The starting design is a 65-residue minibinder that lays three of its helices against the DNA-binding transcriptional regulator KdgR from Actinomycetes.

Target: MAAAGRDIGVSDLARRTGLTKASVYSILTTLETRHVVVRDPDTARYRLSWGLYVLGATVARDSDLLWAARPLLNGLAEATGETVLLGILDEKTVLHLDRAESSSGLRMVANIGRRSPLHATASGKVLLAWQPESVVNRLLDGELRRYSRNTITDPKELLNQLAVVRERGYGGNWQEYEIGLCSIAVPLHDHTGEVVGALTLAGPAQRLTPRSVKRQLKPLSETAESIEKRLGARISLNGSAVR

Starting binder: MSRRGRRLSDEDRRRFRRFALRVLERLQLAEGSDDPPELLLAADILFELYPRDPGFRRFFRRRFR

Computed backbone of the complex, before any changes:
Amino acid sequence: MAAAGRDIGVSDLARRTGLTKASVYSILTTLETRHVVVRDPDTARYRLSWGLYVLGATVARDSDLLWAARPLLNGLAEATGETVLLGILDEKTVLHLDRAESSSGLRMVANIGRRSPLHATASGKVLLAWQPESVVNRLLDGELRRYSRNTITDPKELLNQLAVVRERGYGGNWQEYEIGLCSIAVPLHDHTGEVVGALTLAGPAQRLTPRSVKRQLKPLSETAESIEKRLGARISLNGSAVR
Amino acid sequence: MSRRGRRLSDEDRRRFRRFALRVLERLQLAEGSDDPPELLLAADILFELYPRDPGFRRFFRRRFR
């Protein structure tokens, strides 16, 4: 027996959305394949899946981070003249939740897609640096792809670099993903102290160098602290005292 | 409290749509595709389903007010 009130059929969905039955069925098939919805084989009606609850909780956490960060990204881009990226660890990649570019007309070529590799980016190194070594090894799948002549492809060298990131508090990418592109990143912590994201400045190698890091690191770190403060306040408002 | 006759606001609808789009993008439905599934249409379908699930409705209202 289908549970009354929790599911809905294709014809009803088509009526409610204004879509054709064919379109609704096509979309529902895709969503079912990805475990977003469940189809009752007896009634052919659909409901939300348990997998959506799990993914929804992850997305909500990332949405809290995005809410905390988004109002501050444009100011950071203007203050530094560089592209700002907000990233999280997702699967075996950096997932970029948002970006901001300077309004001054100074730009690097935006070749950075929605996802970036972990070992060849400043964001990725920051996101890996506080993970246990066993987790790092699993996420990197044991083989480190070469993106440029500067890419760190030795796992031992990468682990040593991650220790440096932990000690100094920031990650660097010195043309390791793309020649001409450099970046620096700092971790973003939640109220428990866990690293939940990375805030990144990306720009041309001519401007963003290991020598110039101190100048850019200050506004980057100050913005990260402001994001962390907003995130802590956001989480407190969304939940009452734990009991 | 009594919520007789209460319906989801237009603001709730917009907030849910943004949330749903983020979920669909995390599943990589649009990644690397020039002709992705219509993400807005999928979000609209999920909007018709979510109020029928009391647990998920409660979760969304708490997190995205």

The binder's second helix runs along the target's Leu52, Leu55 and Val59, and its Arg26 forms salt bridges with the target's Asp62 and Asp90. The third helix meets a hydrophobic patch around target Leu13, Val24 and Ile27, while the fourth rests near target Tyr53. All structures and binding effects here are computed predictions, not measurements. The starting design is the first baseline, and mutations always refer to binder residues.

With Glu25Gln + Ile45Leu, predicted binding is essentially unchanged. Position 25 only grazes the target either way. In the third helix, Leu45 keeps the isoleucine's contacts with target Leu13, Val24 and Ile27 and trades Leu19 for Thr17, suggesting that the patch accepts either aliphatic shape. The baseline stays.

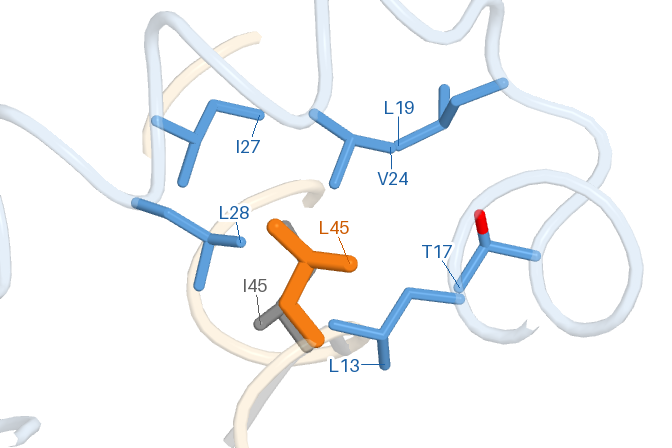
Ile45Leu among target Leu13, Thr17, Leu19, Val24 and Ile27, with the old side chain gray, the new one orange and target residues blue. Dashes in these pictures mark polar contacts in a single prediction; some don't hold up in repeat predictions, and the text doesn't count them.

Leu46Phe + Tyr50Phe ranks far lower and yields no reliable pose. Leu46 normally packs against target Leu31 and Val36, where a ring may be too bulky. Tyr50, which loses its hydroxyl, only brushes target Leu48, but the two effects cannot be separated.

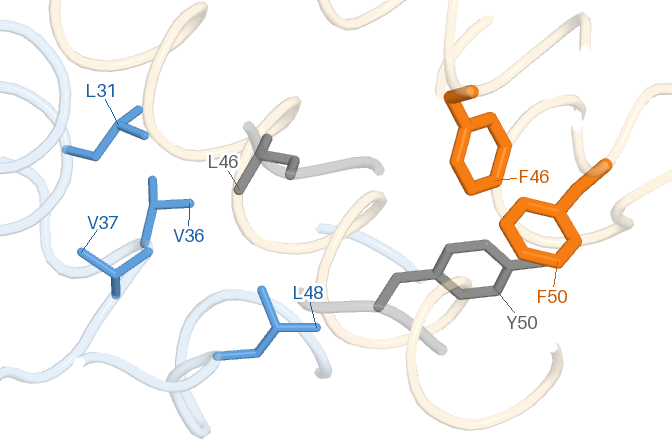
Leu46Phe + Tyr50Phe laid onto the earlier pose, beside target Leu31, Val36 and Leu48.

Ile45Glu sharply reduces predicted binding, and the binder cannot be placed with confidence. The isoleucine is surrounded by target Leu13, Leu19, Val24 and Ile27. A carboxylate there would probably shed water without gaining a polar partner, a cost that leucine avoids.

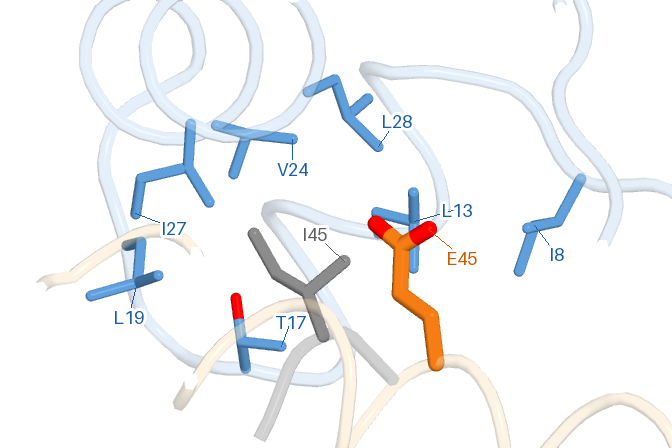
Ile45Glu laid onto the earlier pose, among target Leu13, Leu19, Val24 and Ile27.

The Phe19Leu variant ranks lower. In the second helix, the phenylalanine covers target Gly56 and Val59, whereas leucine retains only Val59, and binder Gln28 also leaves target Arg115. Glycine exposes a flat stretch of helix that a broad ring probably covers better.

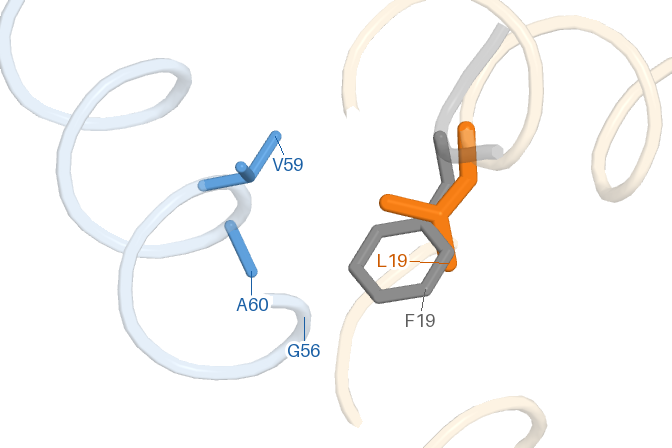
Phe19Leu near target Gly56, Val59 and Ala60.

For Arg26Lys + Phe56Val, predicted binding is greatly reduced, with no dependable pose. Lysine keeps the charge but lacks the branched guanidinium that bridges target Asp62 and Asp90. Valine is much smaller than the fourth-helix ring that packs against target Leu48, Leu52 and Tyr53. Either loss could be responsible.

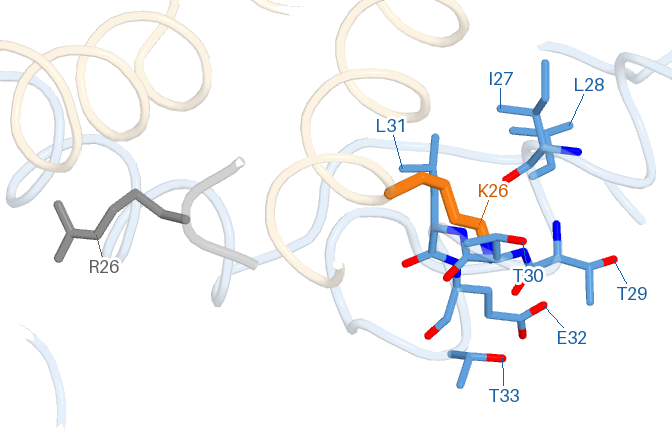
Arg26Lys, with the variant laid onto the earlier pose and target Ile27 through Thr33 drawn.

Glu25Phe + Arg52Lys ranks far below the baseline, and its placement is uncertain. Glu25 hardly reaches target Arg114, but binder Arg52 hydrogen-bonds to the backbone of target Gly5 and Asp7 and lies against Arg6 and Ile8. Lysine may be unable to span those backbone groups, although the new phenylalanine could also contribute.

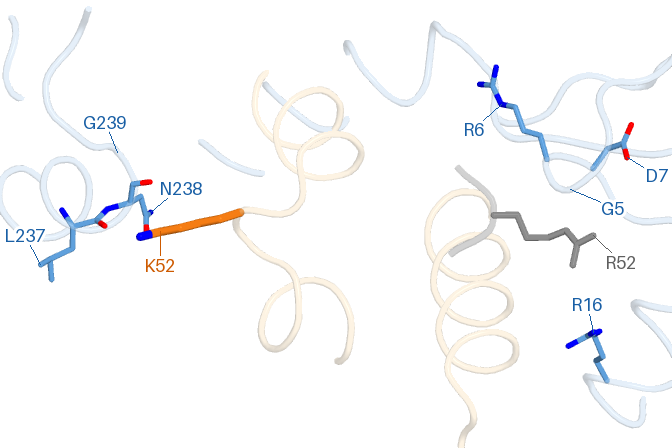
Arg52Lys laid onto the earlier pose, near target Gly5, Arg6, Asp7 and Arg16.

Leu46Ile ranks much lower, with no trustworthy pose. Size and hydrophobicity are preserved, so shape is the likely issue. Branching next to the backbone may spoil the fit against target Leu31 and Val36, and it is also less favorable in a helix.

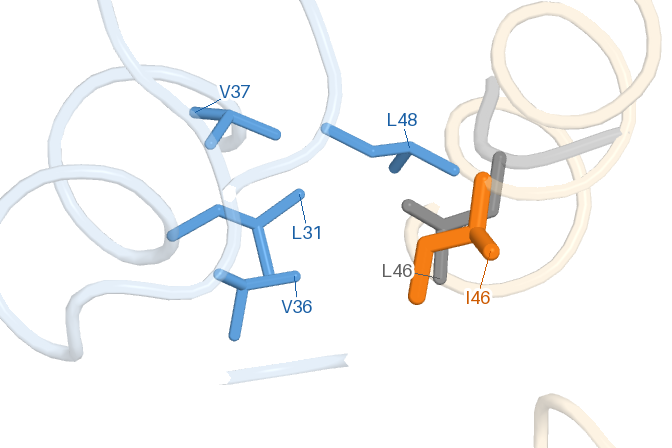
Leu46Ile beside target Leu31, Val36, Val37 and Leu48.

Under Asp53Glu, predicted binding is strongly reduced and no clear arrangement emerges. From the loop between the third and fourth helices, the aspartate makes a salt bridge with target Arg6 and a hydrogen bond with Tyr53. The charge survives, so the extra methylene presumably misplaces the carboxylate or disturbs the loop.

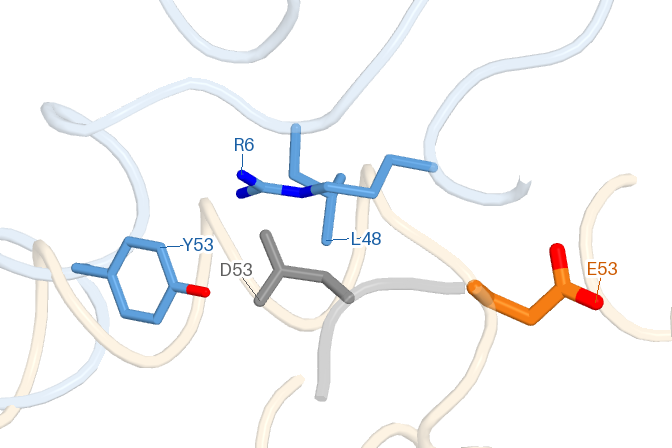
Asp53Glu laid onto the earlier pose, near target Arg6, Leu48 and Tyr53.

Leu27Ser also ranks far lower, without a settled pose. This second-helix leucine packs against target Arg34 and Leu55, and its backbone hydrogen-bonds to Arg34. Serine could keep that bond, which points to lost hydrophobic packing as the likelier cause.

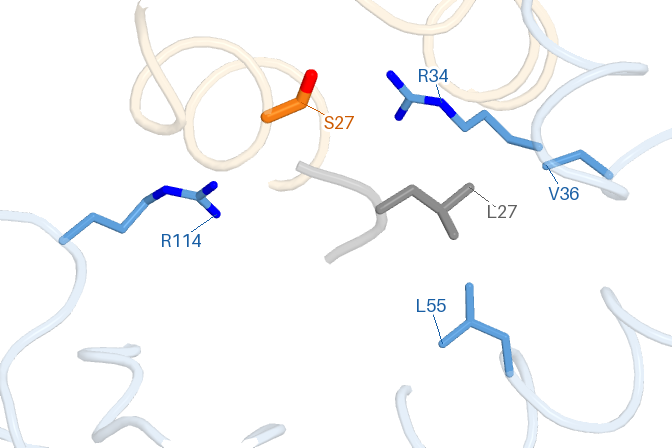
Leu27Ser laid onto the earlier pose, near target Arg34, Val36 and Leu55.

Leu29Tyr + Leu41Ala improves predicted binding. In the second helix, Tyr29 packs against target Thr30 and Leu31, where leucine met Thr30 and Arg34. In the third, Ala41 keeps target Leu19 but gives up Ile27. The gain could come from the larger ring, from relieved crowding at position 41, or both. Both mutations enter the baseline.

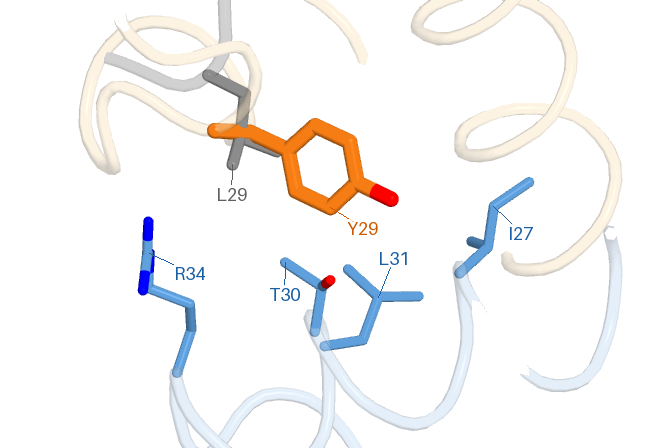
Leu29Tyr beside target Ile27, Thr30, Leu31 and Arg34.

Phe59Ala ranks higher. The fourth-helix phenylalanine lay on target Tyr53, Gly56 and Ala57, while alanine sits against Trp50 and Tyr53 in a shifted pose. Binder Phe16 gains target Leu52, Arg26 gains Val59 and Tyr29 gains Leu95. In exchange, binder Phe19 leaves target Val59, Glu25 loses a salt bridge to Arg114, and Arg26 stops packing on Asp90. Removing the ring apparently lets the binder settle differently, and this variant becomes the baseline.

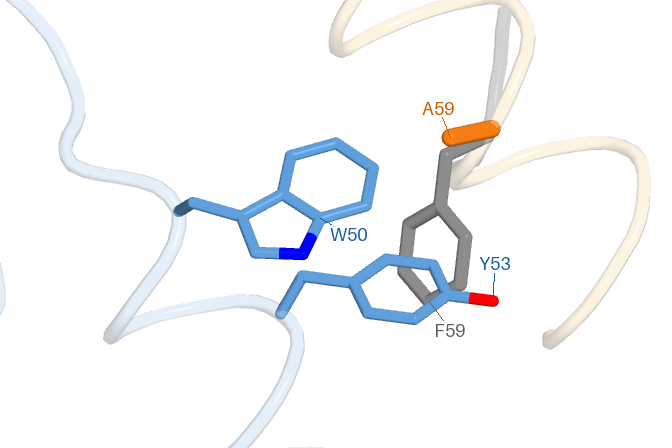
Phe59Ala near target Trp50 and Tyr53, with the old binder laid onto the new pose.

Predicted binding is reduced by Tyr29Ile. In the shifted baseline, the tyrosine packs against target Leu95 and Arg114 and hydrogen-bonds to the backbone of His96, while its own backbone bonds to Arg114. Isoleucine makes no lasting contact, plausibly because it has neither the reach nor the hydroxyl.

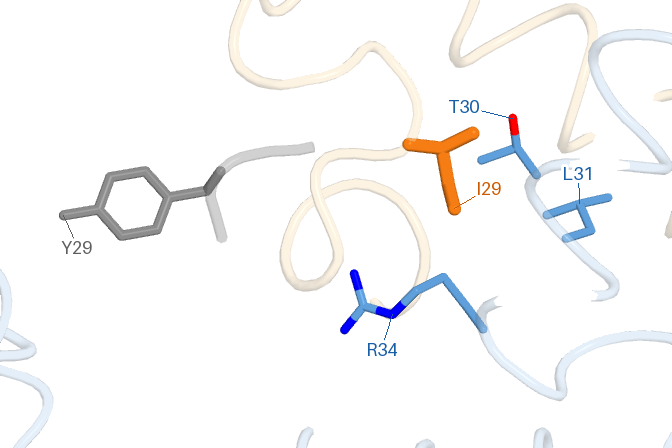
Tyr29Ile with target Thr30, Leu31 and Arg34, the old binder laid onto the new pose.

Tyr29Ile + Phe56Tyr ranks far lower. Here Ile29 does contact target Leu95, Leu97 and Arg114, but the His96 bond is absent, and binder Ala30 loses its backbone hydrogen bond to target Arg115. Tyr56 keeps the phenylalanine's packing and adds target Trp50 and a hydrogen bond to the Tyr53 backbone. The drop exceeds that of Tyr29Ile alone, suggesting a cost from Tyr56 that its contacts do not explain.

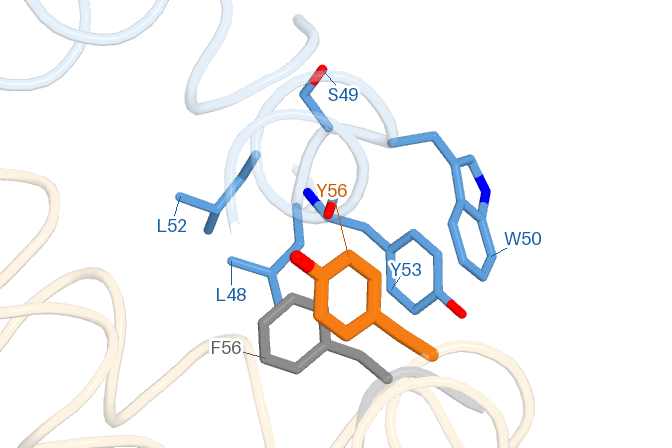
Phe56Tyr among target Leu48, Trp50, Leu52 and Tyr53.

With Glu25Arg + Asp53Ser, predicted binding is reduced. Neither residue at position 25 holds a steady contact. Asp53 now simply packs against target Arg6, whereas serine turns to Leu48 and hydrogen-bonds to its backbone. Some packing is gained nearby, but binder Tyr29 and Ala30 lose their backbone bonds to target Arg114 and Arg115. Both mutations remove negative charge near target arginines, so either may matter.

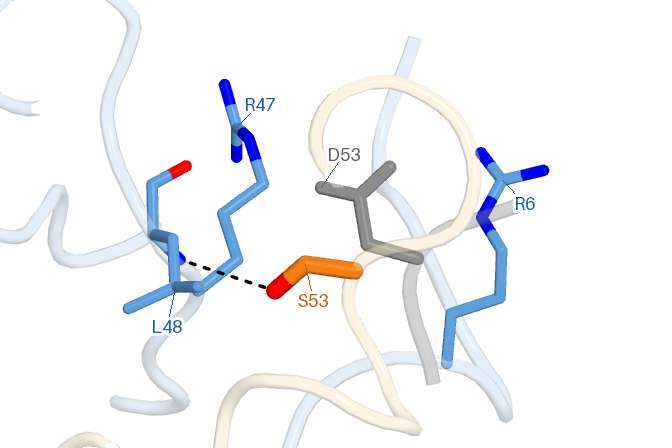
Asp53Ser near target Arg6, Arg47 and Leu48.

Phe19Leu, applied to the current baseline, ranks lower. The ring now spans target Leu52 and Gly56, and leucine keeps only Gly56. Binder Val23 picks up target Val59, but Ala30 loses its bond to Arg115. In both poses, the smaller side chain seems to cover too little of this helix.

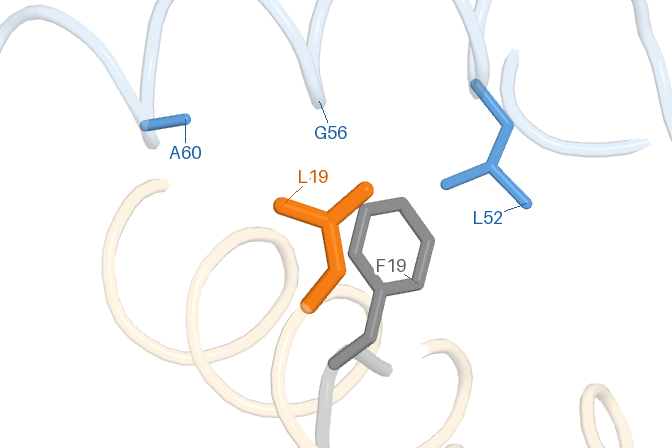
Phe19Leu near target Leu52, Gly56 and Ala60.

Arg3Glu + Phe56Tyr reduces predicted binding. Position 3, in the first helix, has no stable target contact before or after. Tyr56 again adds target Trp50 and the Tyr53 backbone bond, while binder Phe16 gains target Leu48 and Leu27 loses Arg34. Burying the hydroxyl may cost more than its bond returns, though an indirect effect of the charge reversal cannot be excluded.

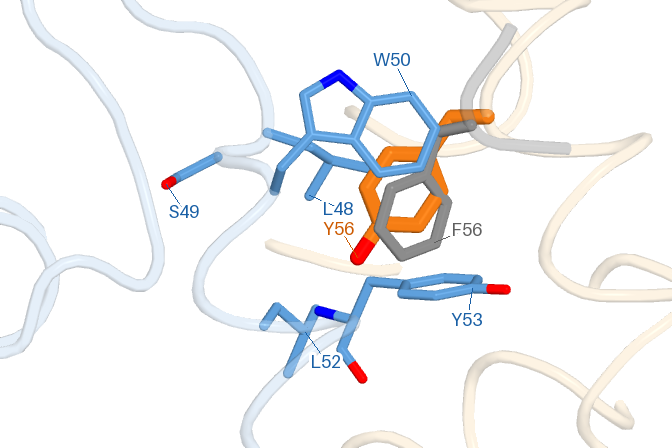
Phe56Tyr beside target Leu48, Ser49, Trp50, Leu52 and Tyr53.

The best design overall carries Leu29Tyr + Leu41Ala + Phe59Ala. It ranks far higher than the start, and its interface is predicted with confidence.

Final binder: MSRRGRRLSDEDRRRFRRFALRVLERLQYAEGSDDPPELLAAADILFELYPRDPGFRRAFRRRFR

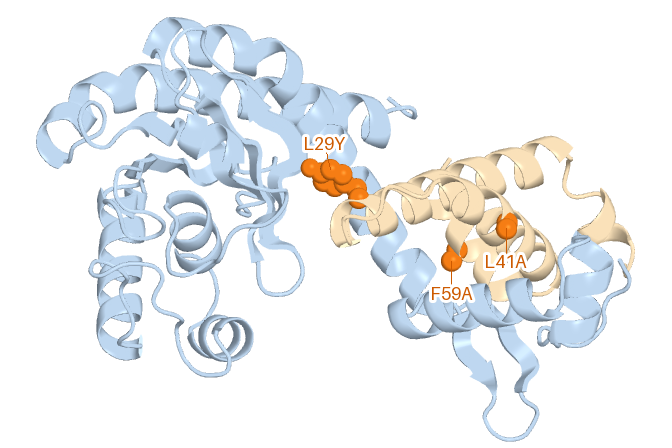
The final complex, with the target pale blue, the binder pale orange and side chains that differ from the start as orange spheres.

For KdgR, the predictions favor a hydrophobic core with closely fitted shapes. Binder position 45 wants an aliphatic side chain for the patch around target Leu13 and Ile27, and leucines at 46 and 27 suit target Leu31 and Leu55, respectively. Phenylalanine at 19 covers target Leu52 and Gly56, and tyrosine at 29 combines packing on Leu95 with a bond to the His96 backbone. Small side chains have a place too, with alanine favored at 59 and, in company with Tyr29, at 41.

At the polar edges, the predictions favor keeping binder Asp53 beside target Arg6. Binder Arg26, facing target Asp62 and Asp90, and Arg52, facing the Gly5 and Asp7 backbone, also look worth keeping, as does Phe56 in the core, although these three were changed only in pairs. The computed results argue against charge at 45, a small polar residue at 27, leucine at 19 and isoleucine at 29 or 46. They also warn against assuming that a similar side chain will serve, or that added contacts mean stronger predicted binding.